A phenylalanine on one helix of the target, a PqqD family protein from Lactobacillales, lies among three side chains of a modelled nanobody. Two more phenylalanines extend this hydrophobic patch, and a strand beside it offers backbone hydrogen bonds.

Target sequence: MFELLLDTEFLTFSDQAVLVKEGYIFEINETGEEIIRMIIKGNDIDDIKLYLFEKFNVVDKHELDNDVDNFVEFLLKNELARRVL

Starting nanobody: EVQLVESGGGLVQPGGSLRLSCVGSGRTDGIDARGWYRQAPGQEPEFLARITSGGIITYADSVKGRFTISRDLAKSTVYLQMDYLKPEDTAVYYCNADFGKYGVRAWGQGTQVTVSS

Computed backbone of the complex, before any changes:
Amino acid sequence: MFELLLDTEFLTFSDQAVLVKEGYIFEINETGEEIIRMIIKGNDIDDIKLYLFEKFNVVDKHELDNDVDNFVEFLLKNELARRVL
Amino acid sequence: EVQLVESGGGLVQPGGSLRLSCVGSGRTDGIDARGWYRQAPGQEPEFLARITSGGIITYADSVKGRFTISRDLAKSTVYLQMDYLKPEDTAVYYCNADFGKYGVRAWGQGTQVTVSS
């Protein structure tokens, strides 16, 4: 499971989702926005992958799984999120 | 821990020049492109210039011929050379980095450029 760090803010401006950390802005795409919303709701990565597979009518499950794993990797590497038990 | 830090802004007279720098730190793998934007008070952000990881450069028509984007890969730095500056170039200038692998665009905090007599 994952959670955003306390100093990571998730904001949406009309048509753009962003994460803010220490004044630095990270614009995220639609897939990333959905991943963040599901993390906030307490879903694990398998729930997130299943949800997105169904929501976007994905043809290539392997590509979706890689995209999810890559985005979560970015969050962890940049201390935007952490693993939790 | 990706951080983009702009510098080189300041006050300059019309017709003058400035060189902006954008130093990147942290993990920079997965960057597809670096770019420059500006925003004046009460206005929409304006694209200025972009350089891809493969070295393809694009300029907005409004600055073509006056602005030059370049990079120093060893220093993880992108530059914007601005010549023949005009009062309408007054804005906060931002650099960014597109992380296509991650679906993320990271932004710097901006540097003020003021062109006034």
């Amino acid at each position: 499971m994952f959670e955003l760090l306390l100093d990571t803010e998730f904001l949406t401006f009309s048509d753009q989702a962003v994460l803010v950390k220490e004044g630095y802005i990270f614009e995220i795409n639609e897939t990333g926005e959905e991943i963040i919303r599901m993390i906030i709701k307490g879903n694990d990565i398998d729930d997130i992958k299943l949800y997105l597979f169904e929501k976007f009518n994905v043809v290539d499950k392997h590509e979706l799984d890689n995209d999810v794993d890559n985005f979560v990797e970015f969050l962890l590497k940049n201390e935007l999120a952490r693993r939790v038990l | 821990e990706v951080q983009l830090v702009e510098s080189g802004g300041g006050l300059v007279q019309p017709g003058g020049s400035l060189r902006l720098s954008c130093v990147g730190s942290g993990r920079t793998d997965g960057i597809d492109a670096r770019g420059w934007y500006r925003q004046a008070p009460g206005q929409e952000p304006e694209f200025l210039a972009r350089i891809t990881s493969g070295g393809i450069i694009t300029y907005a028509d409004s600055v073509k011929g006056r602005f030059t984007i370049s990079r120093d890969l060893a220093k993880s730095t992108v530059y914007l050379q601005m010549d023949y500056l005009k009062p309408e170039d007054t804005a906060v200038y931002y650099c960014n980095a597109d992380f296509g692998k991650y679906g993320v665009r990271a932004w710097g905090q901006g540097t003020q450029v003021t062109v006034s007599s």

The binder's third loop, CDR3, covers target Phe26, Phe71 and Phe74. Binder Gly103, Arg105 and framework Trp107 pair backbone to backbone with target Asn29, Glu27 and Ile25, respectively. Numbering runs sequentially along each chain rather than by an antibody scheme, and all substitutions are in the binder. Every structure and effect on binding here is computed by a prediction model, not measured.

## Variant 1

Binder Phe99 rests on target Phe74, and Arg105 lies against target Glu27. What follows from changing phenylalanine 99 to aspartate and arginine 105 to tyrosine?

Result: The variant scores far below the start, with no reliable pose. A charge beside Phe74 is plausibly costly, though either substitution could be responsible.

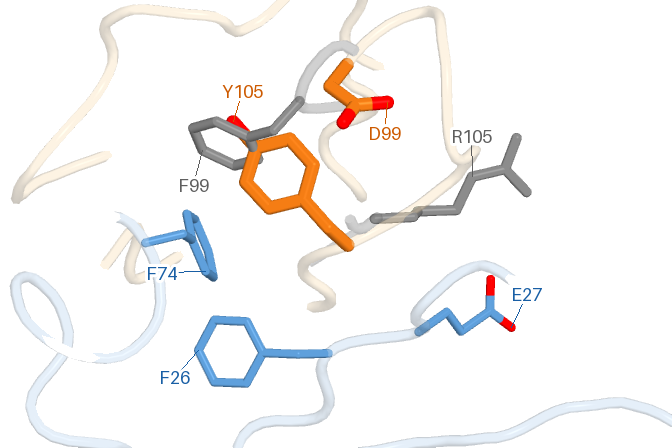
Arginine 105 to tyrosine and phenylalanine 99 to aspartate, overlaid on the earlier pose, with old side chains gray, new ones orange and target Phe26, Glu27 and Phe74 blue. These views use one predicted model apiece and draw its polar contacts as dashes; the text counts only contacts that most of the models share.

## Variant 2

In the binder's CDR1, Arg27 touches target Lys77 and Thr28 has no steady partner; in CDR3, Ala106 meets target Phe26. What about arginine 27 to asparagine, threonine 28 to isoleucine and alanine 106 to leucine?

Result: It comes out ahead in the prediction and becomes the best design so far. Asn27 grazes target Lys77 and Asn78, Ile28 stays free, and Leu106 still meets Phe26. Removing a positive charge near Lys77 may help.

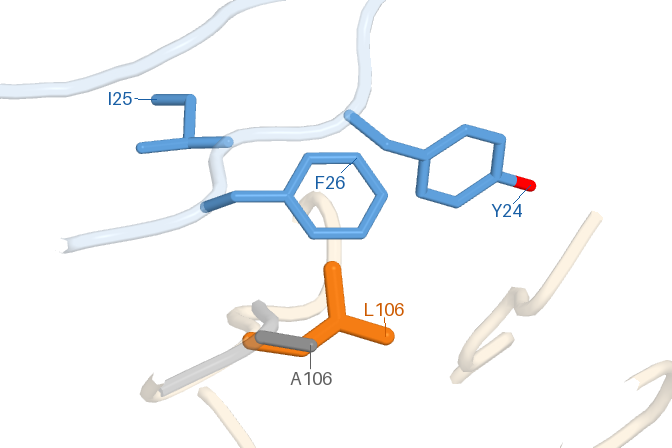
Alanine 106 to leucine, beside target Tyr24, Ile25 and Phe26.

## Variant 3

Binder Asn27 grazes target Lys77, Tyr102 covers target Asn70 and Phe74, and Gly103 bonds to target Asn29. How do asparagine 27 to glutamine, tyrosine 102 to leucine and glycine 103 to histidine fare?

Result: They score far below the best design so far, and the binder cannot be placed confidently. Losing a ring while crowding the neighbouring position may unsettle CDR3.

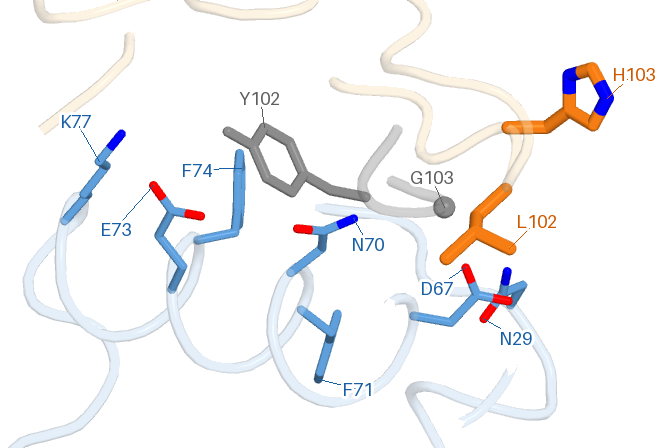
Tyrosine 102 to leucine and glycine 103 to histidine, overlaid on the earlier pose near target Asn29, Asn70 and Phe74.

## Variant 4

Binder Val104 nestles among the patch's three phenylalanines, while Asn27 skims target Lys77. What happens with asparagine 27 to tyrosine and valine 104 to alanine?

Result: The pair comes out far behind in the prediction, without a dependable pose. Alanine probably underfills the hydrophobic hollow.

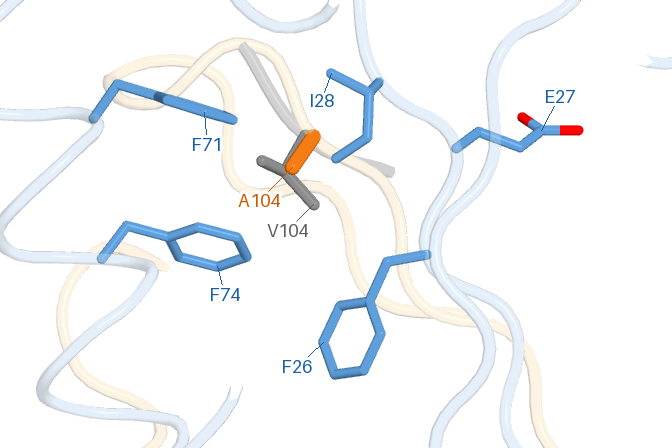
Valine 104 to alanine, among target Phe26, Phe71 and Phe74.

## Variant 5

Binder Tyr102, Val104 and Leu106 cover the aromatic patch, and Gly103 pairs with target Asn29. What of tyrosine 102 to histidine, glycine 103 to serine, valine 104 to isoleucine and leucine 106 to valine?

Result: This scores far below the best design so far, with no clear docking. Individually modest changes may add up to a poor fit.

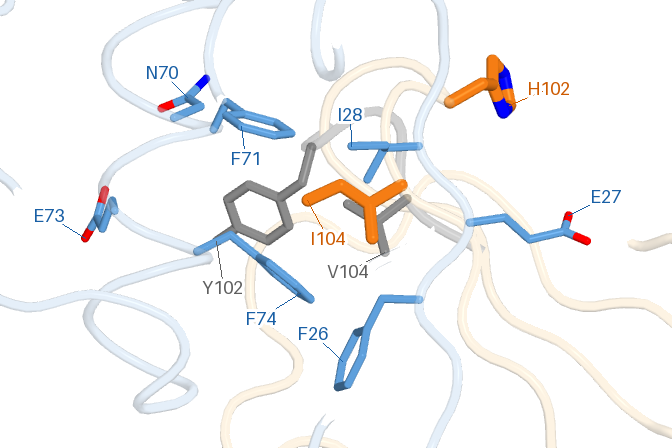
Valine 104 to isoleucine and tyrosine 102 to histidine, near target Phe26, Asn70 and Phe74.

## Variant 6

Binder Arg105 and Leu106 lie on target Glu27 and Phe26. How does the design respond to arginine 105 to histidine and leucine 106 to isoleucine?

Result: It falls far behind in the prediction, and its placement is uncertain. Histidine may lack the reach and charge that suit Glu27.

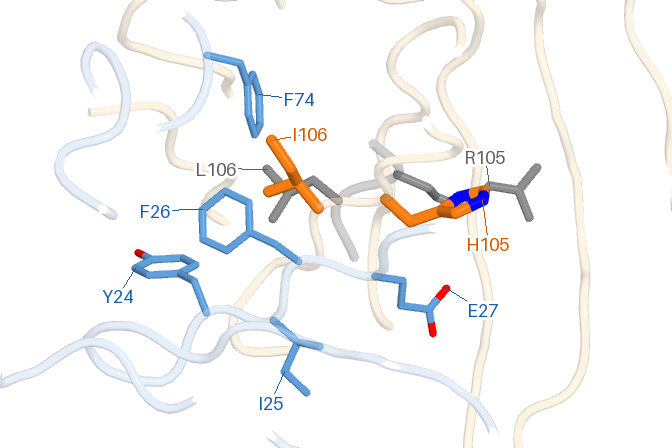
Arginine 105 to histidine and leucine 106 to isoleucine, beside target Phe26 and Glu27.

## Variant 7

Neither binder Ser53, in CDR2, nor Gly100, in CDR3, steadily touches the target. Do serine 53 to aspartate and glycine 100 to serine matter?

Result: The variant scores above the best design so far, and both substitutions carry forward. Neither gains a steady contact, so the interface offers no explanation.

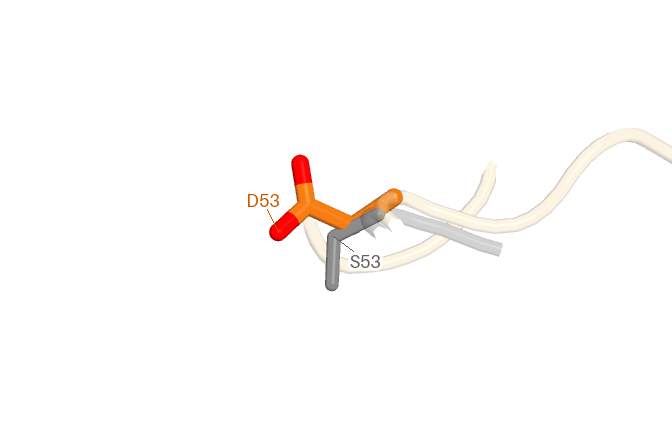
Serine 53 to aspartate, with no target residue near enough to draw.

## Variant 8

Binder Gly103 and Arg105 bond to the backbone of target Asn29 and Glu27. What do glycine 103 to alanine and arginine 105 to lysine do?

Result: They come out behind in the prediction. Lys105 keeps its backbone bond, but Ala103 loses its own, and binder Trp107 no longer packs against Glu27. Even a methyl group may disturb the pairing at position 103.

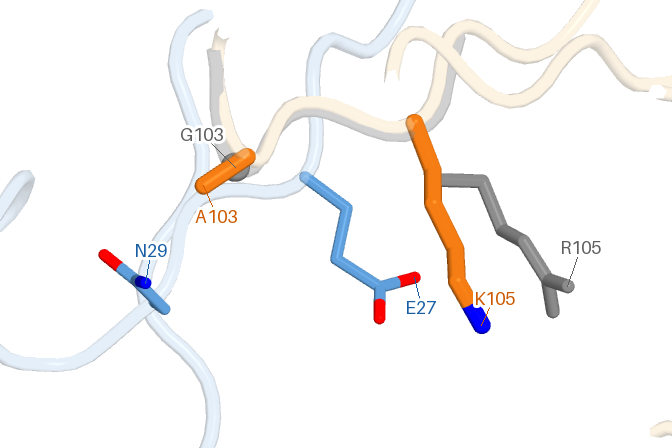
Arginine 105 to lysine and glycine 103 to alanine, beside target Glu27 and Asn29.

## Variant 9

Binder Lys101, Gly103 and Leu106 meet target Asn70, Asn29 and Phe26, respectively. What comes of lysine 101 to serine, glycine 103 to leucine and leucine 106 to valine?

Result: The trio scores far below the best design so far. Ser101 makes a backbone hydrogen bond with Asn70, Val106 stays on Phe26, and Leu103 touches target Asn29, Thr31 and Phe71. These apparently cannot offset losing the Asn29 backbone bond and binder Trp107's packing against target Glu27.

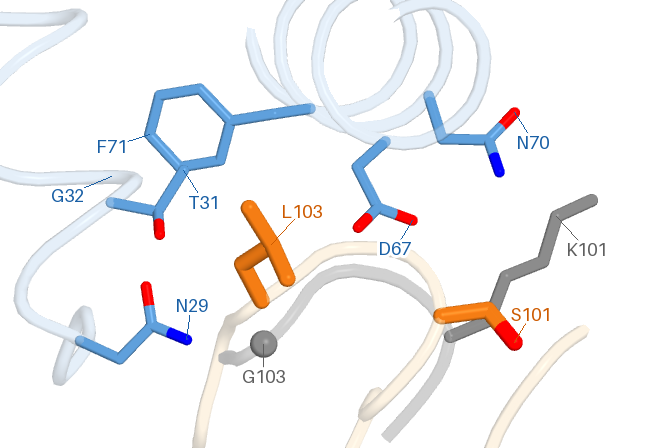
Glycine 103 to leucine and lysine 101 to serine, near target Asn29, Thr31, Asn70 and Phe71.

## Variant 10

The same three binder positions change, along with Arg105 on target Glu27. How about lysine 101 to arginine, glycine 103 to arginine, arginine 105 to isoleucine and leucine 106 to isoleucine?

Result: The prediction puts this far behind. Arg101 and Arg103 form salt bridges with target Glu73 and Asp67, Ile105 holds Glu27, and Ile106 touches target Phe26 and Phe74. Yet the Asn29 bond and binder Trp107's packing on Glu27 vanish again, suggesting that fit along the strand outweighs added charge pairs.

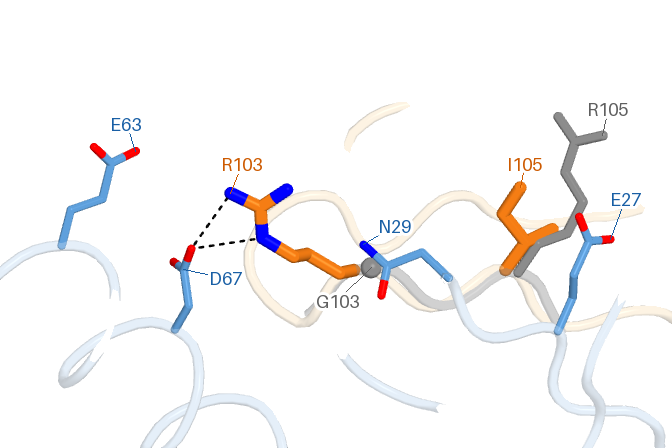
Glycine 103 to arginine and arginine 105 to isoleucine, near target Glu27, Asn29 and Asp67.

## Variant 11

Binder Thr52, Gly54 and Thr58, in CDR2, have no steady target contact, while Leu106 touches target Phe26. What follows from threonine 52 to aspartate, glycine 54 to aspartate, threonine 58 to aspartate and leucine 106 to alanine?

Result: This scores above the best design so far and replaces it. Ala106 still reaches Phe26, and binder Asn27 now settles against target Lys77. The aspartates find no steady partner, so their contribution is unclear.

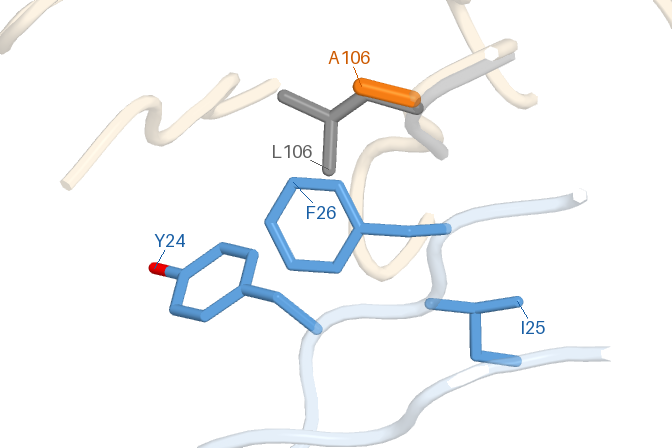
Leucine 106 to alanine, beside target Tyr24, Ile25 and Phe26.

## Variant 12

Binder Asn27 hydrogen-bonds to the backbone of target Lys77, Ile56 in CDR2 has no steady contact, and Val104 fills the hollow. What about asparagine 27 to arginine, isoleucine 56 to aspartate and valine 104 to isoleucine?

Result: The variant comes out far behind in the prediction. Ile104 touches the same three rings and Asp56 stays free. Arg27 loses the hydrogen bond and brings positive charge near Lys77, a plausible but unisolated cause.

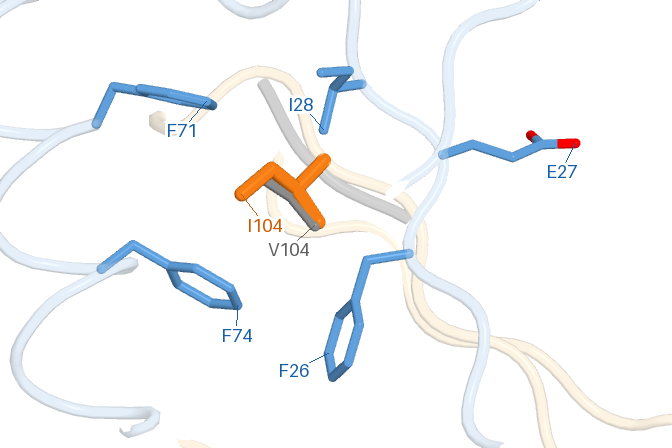
Valine 104 to isoleucine, among target Phe26, Phe71 and Phe74.

## Variant 13

Binder Phe99 and Tyr102 touch target Phe74, while Arg105 and Ala106 follow the target's strand. How do phenylalanine 99 to methionine, tyrosine 102 to arginine, arginine 105 to lysine and alanine 106 to arginine fare?

Result: They score far below the best design so far, yielding no trustworthy pose. Two lost rings and two new charges probably suit the hydrophobic patch poorly.

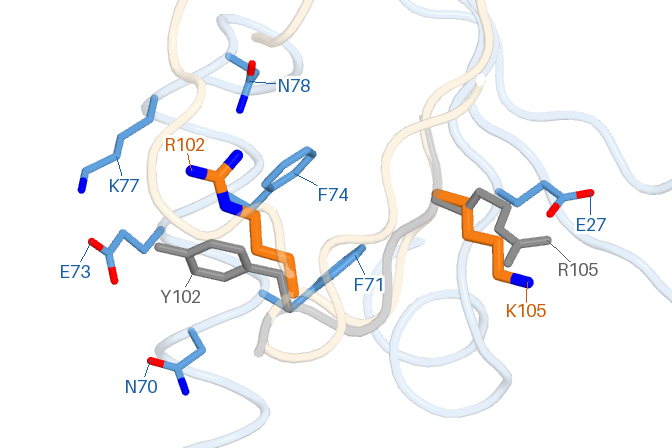
Arginine 105 to lysine and tyrosine 102 to arginine, overlaid on the earlier pose near target Glu27, Asn70 and Phe74.

## Variant 14

Binder Tyr102 spans target Asn70 and Phe74, and Ala106 touches target Phe26. What happens with tyrosine 102 to asparagine and alanine 106 to threonine?

Result: The design lands far behind in the prediction, with no settled placement. Small, polar asparagine likely cannot replace the ring's broad surface.

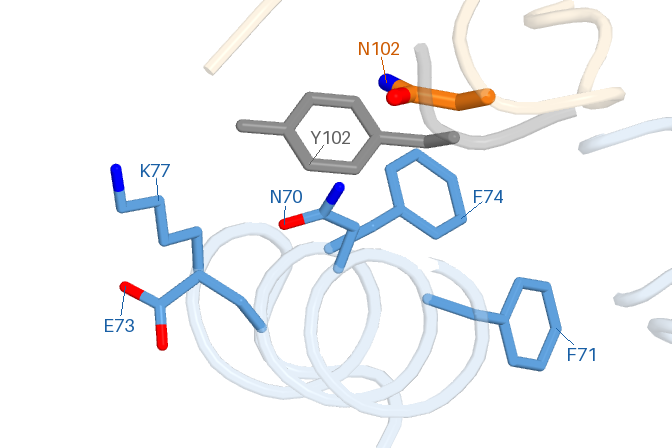
Tyrosine 102 to asparagine, near target Asn70 and Phe74.

## Variant 15

Binder Tyr102 leans on the target's helix, and Gly103 pairs with target Asn29. What do tyrosine 102 to isoleucine and glycine 103 to valine bring?

Result: The variant scores far below the best design so far and docks unreliably. Adjacent branched side chains may restrict the loop's shape.

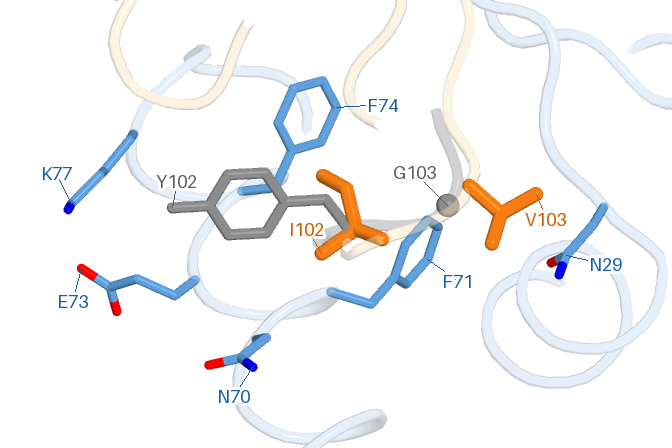
Tyrosine 102 to isoleucine and glycine 103 to valine, near target Asn29, Asn70 and Phe74.

## Variant 16

Binder Lys101, Arg105 and Ala106 touch target Asn70, Glu27 and Phe26. What of lysine 101 to arginine, arginine 105 to glycine and alanine 106 to glycine?

Result: This comes out far behind in the prediction, lacking a convincing pose. Two glycines remove side-chain packing and may loosen the segment that pairs with the strand.

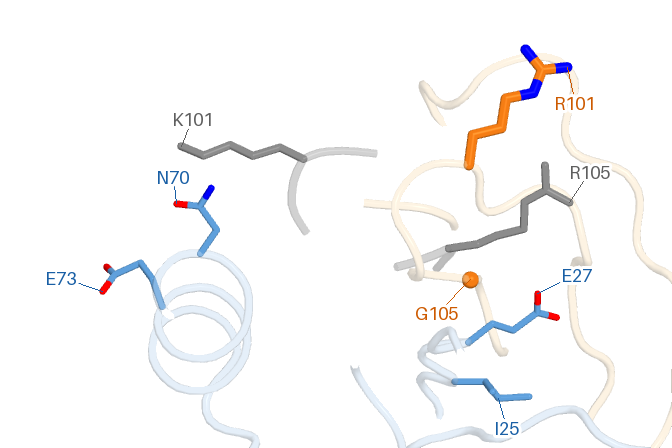
Arginine 105 to glycine and lysine 101 to arginine, near target Glu27, Asn70 and Glu73.

## Variant 17

Binder Gly103 meets target Asn29, and Ala106 meets target Phe26. How do glycine 103 to lysine and alanine 106 to arginine compare?

Result: They score far below the best design so far, and no firm pose emerges. Long, charged side chains may crowd both close contacts.

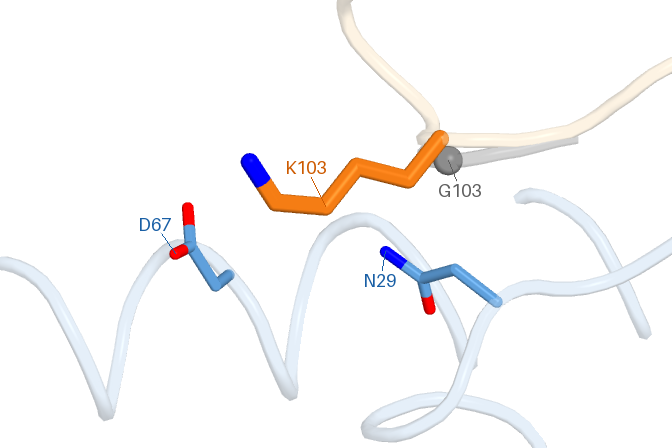
Glycine 103 to lysine, near target Asn29 and Asp67.

## Variant 18

Binder Asn27 and Gly103 bond to target Lys77 and Asn29, while binder Phe99 and Val104 cover the patch. What follows from asparagine 27 to tyrosine, phenylalanine 99 to valine, glycine 103 to alanine and valine 104 to isoleucine?

Result: The prediction leaves this far behind, with the binder's position unresolved. Hydrogen bonding and hydrophobic fit may both suffer.

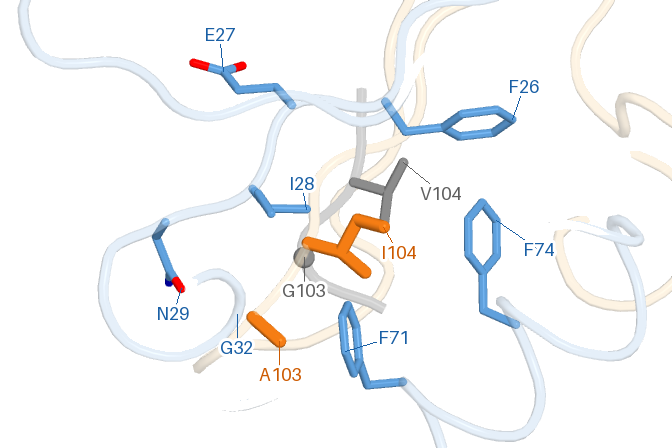
Valine 104 to isoleucine and glycine 103 to alanine, near target Phe26, Asn29, Phe71 and Phe74.

## What the target favors

Variant 11 is the best overall, scoring far above the start with a confidently predicted interface.

Final nanobody: EVQLVESGGGLVQPGGSLRLSCVGSGNIDGIDARGWYRQAPGQEPEFLARIDDDGIIDYADSVKGRFTISRDLAKSTVYLQMDYLKPEDTAVYYCNADFSKYGVRAWGQGTQVTVSS

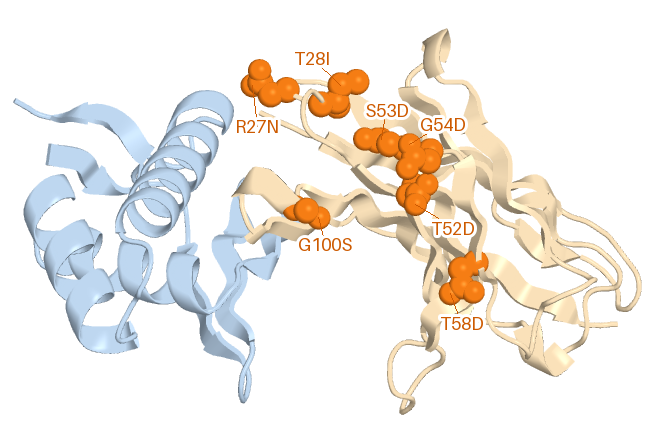
The final complex, with the target pale blue, the binder pale orange and side chains that differ from the start as orange spheres.

This binder carries Asn27, Ile28, Asp52, Asp53, Asp54, Asp58 and Ser100 as its changes, and only Asn27 steadily touches the target. Because every variant combines substitutions, preferences at single positions remain inferences.

The predictions favor keeping the binder's hydrophobic cover: aromatic Phe99 and Tyr102 on target Phe74, and compact Val104 among the three phenylalanines. At binder position 106, alanine or leucine can serve against target Phe26. They also favor backbone pairing from binder Gly103, Arg105 and Trp107 to target Asn29, Glu27 and Ile25, and a neutral hydrogen-bonding residue at binder position 27 beside target Lys77.

The changes to avoid, by these predictions, are any side chain at binder position 103, replacing Arg105, resizing Val104, removing the rings at 99 and 102, and placing charge on the aromatic patch. Extra salt bridges do not appear to compensate for disturbed backbone pairing.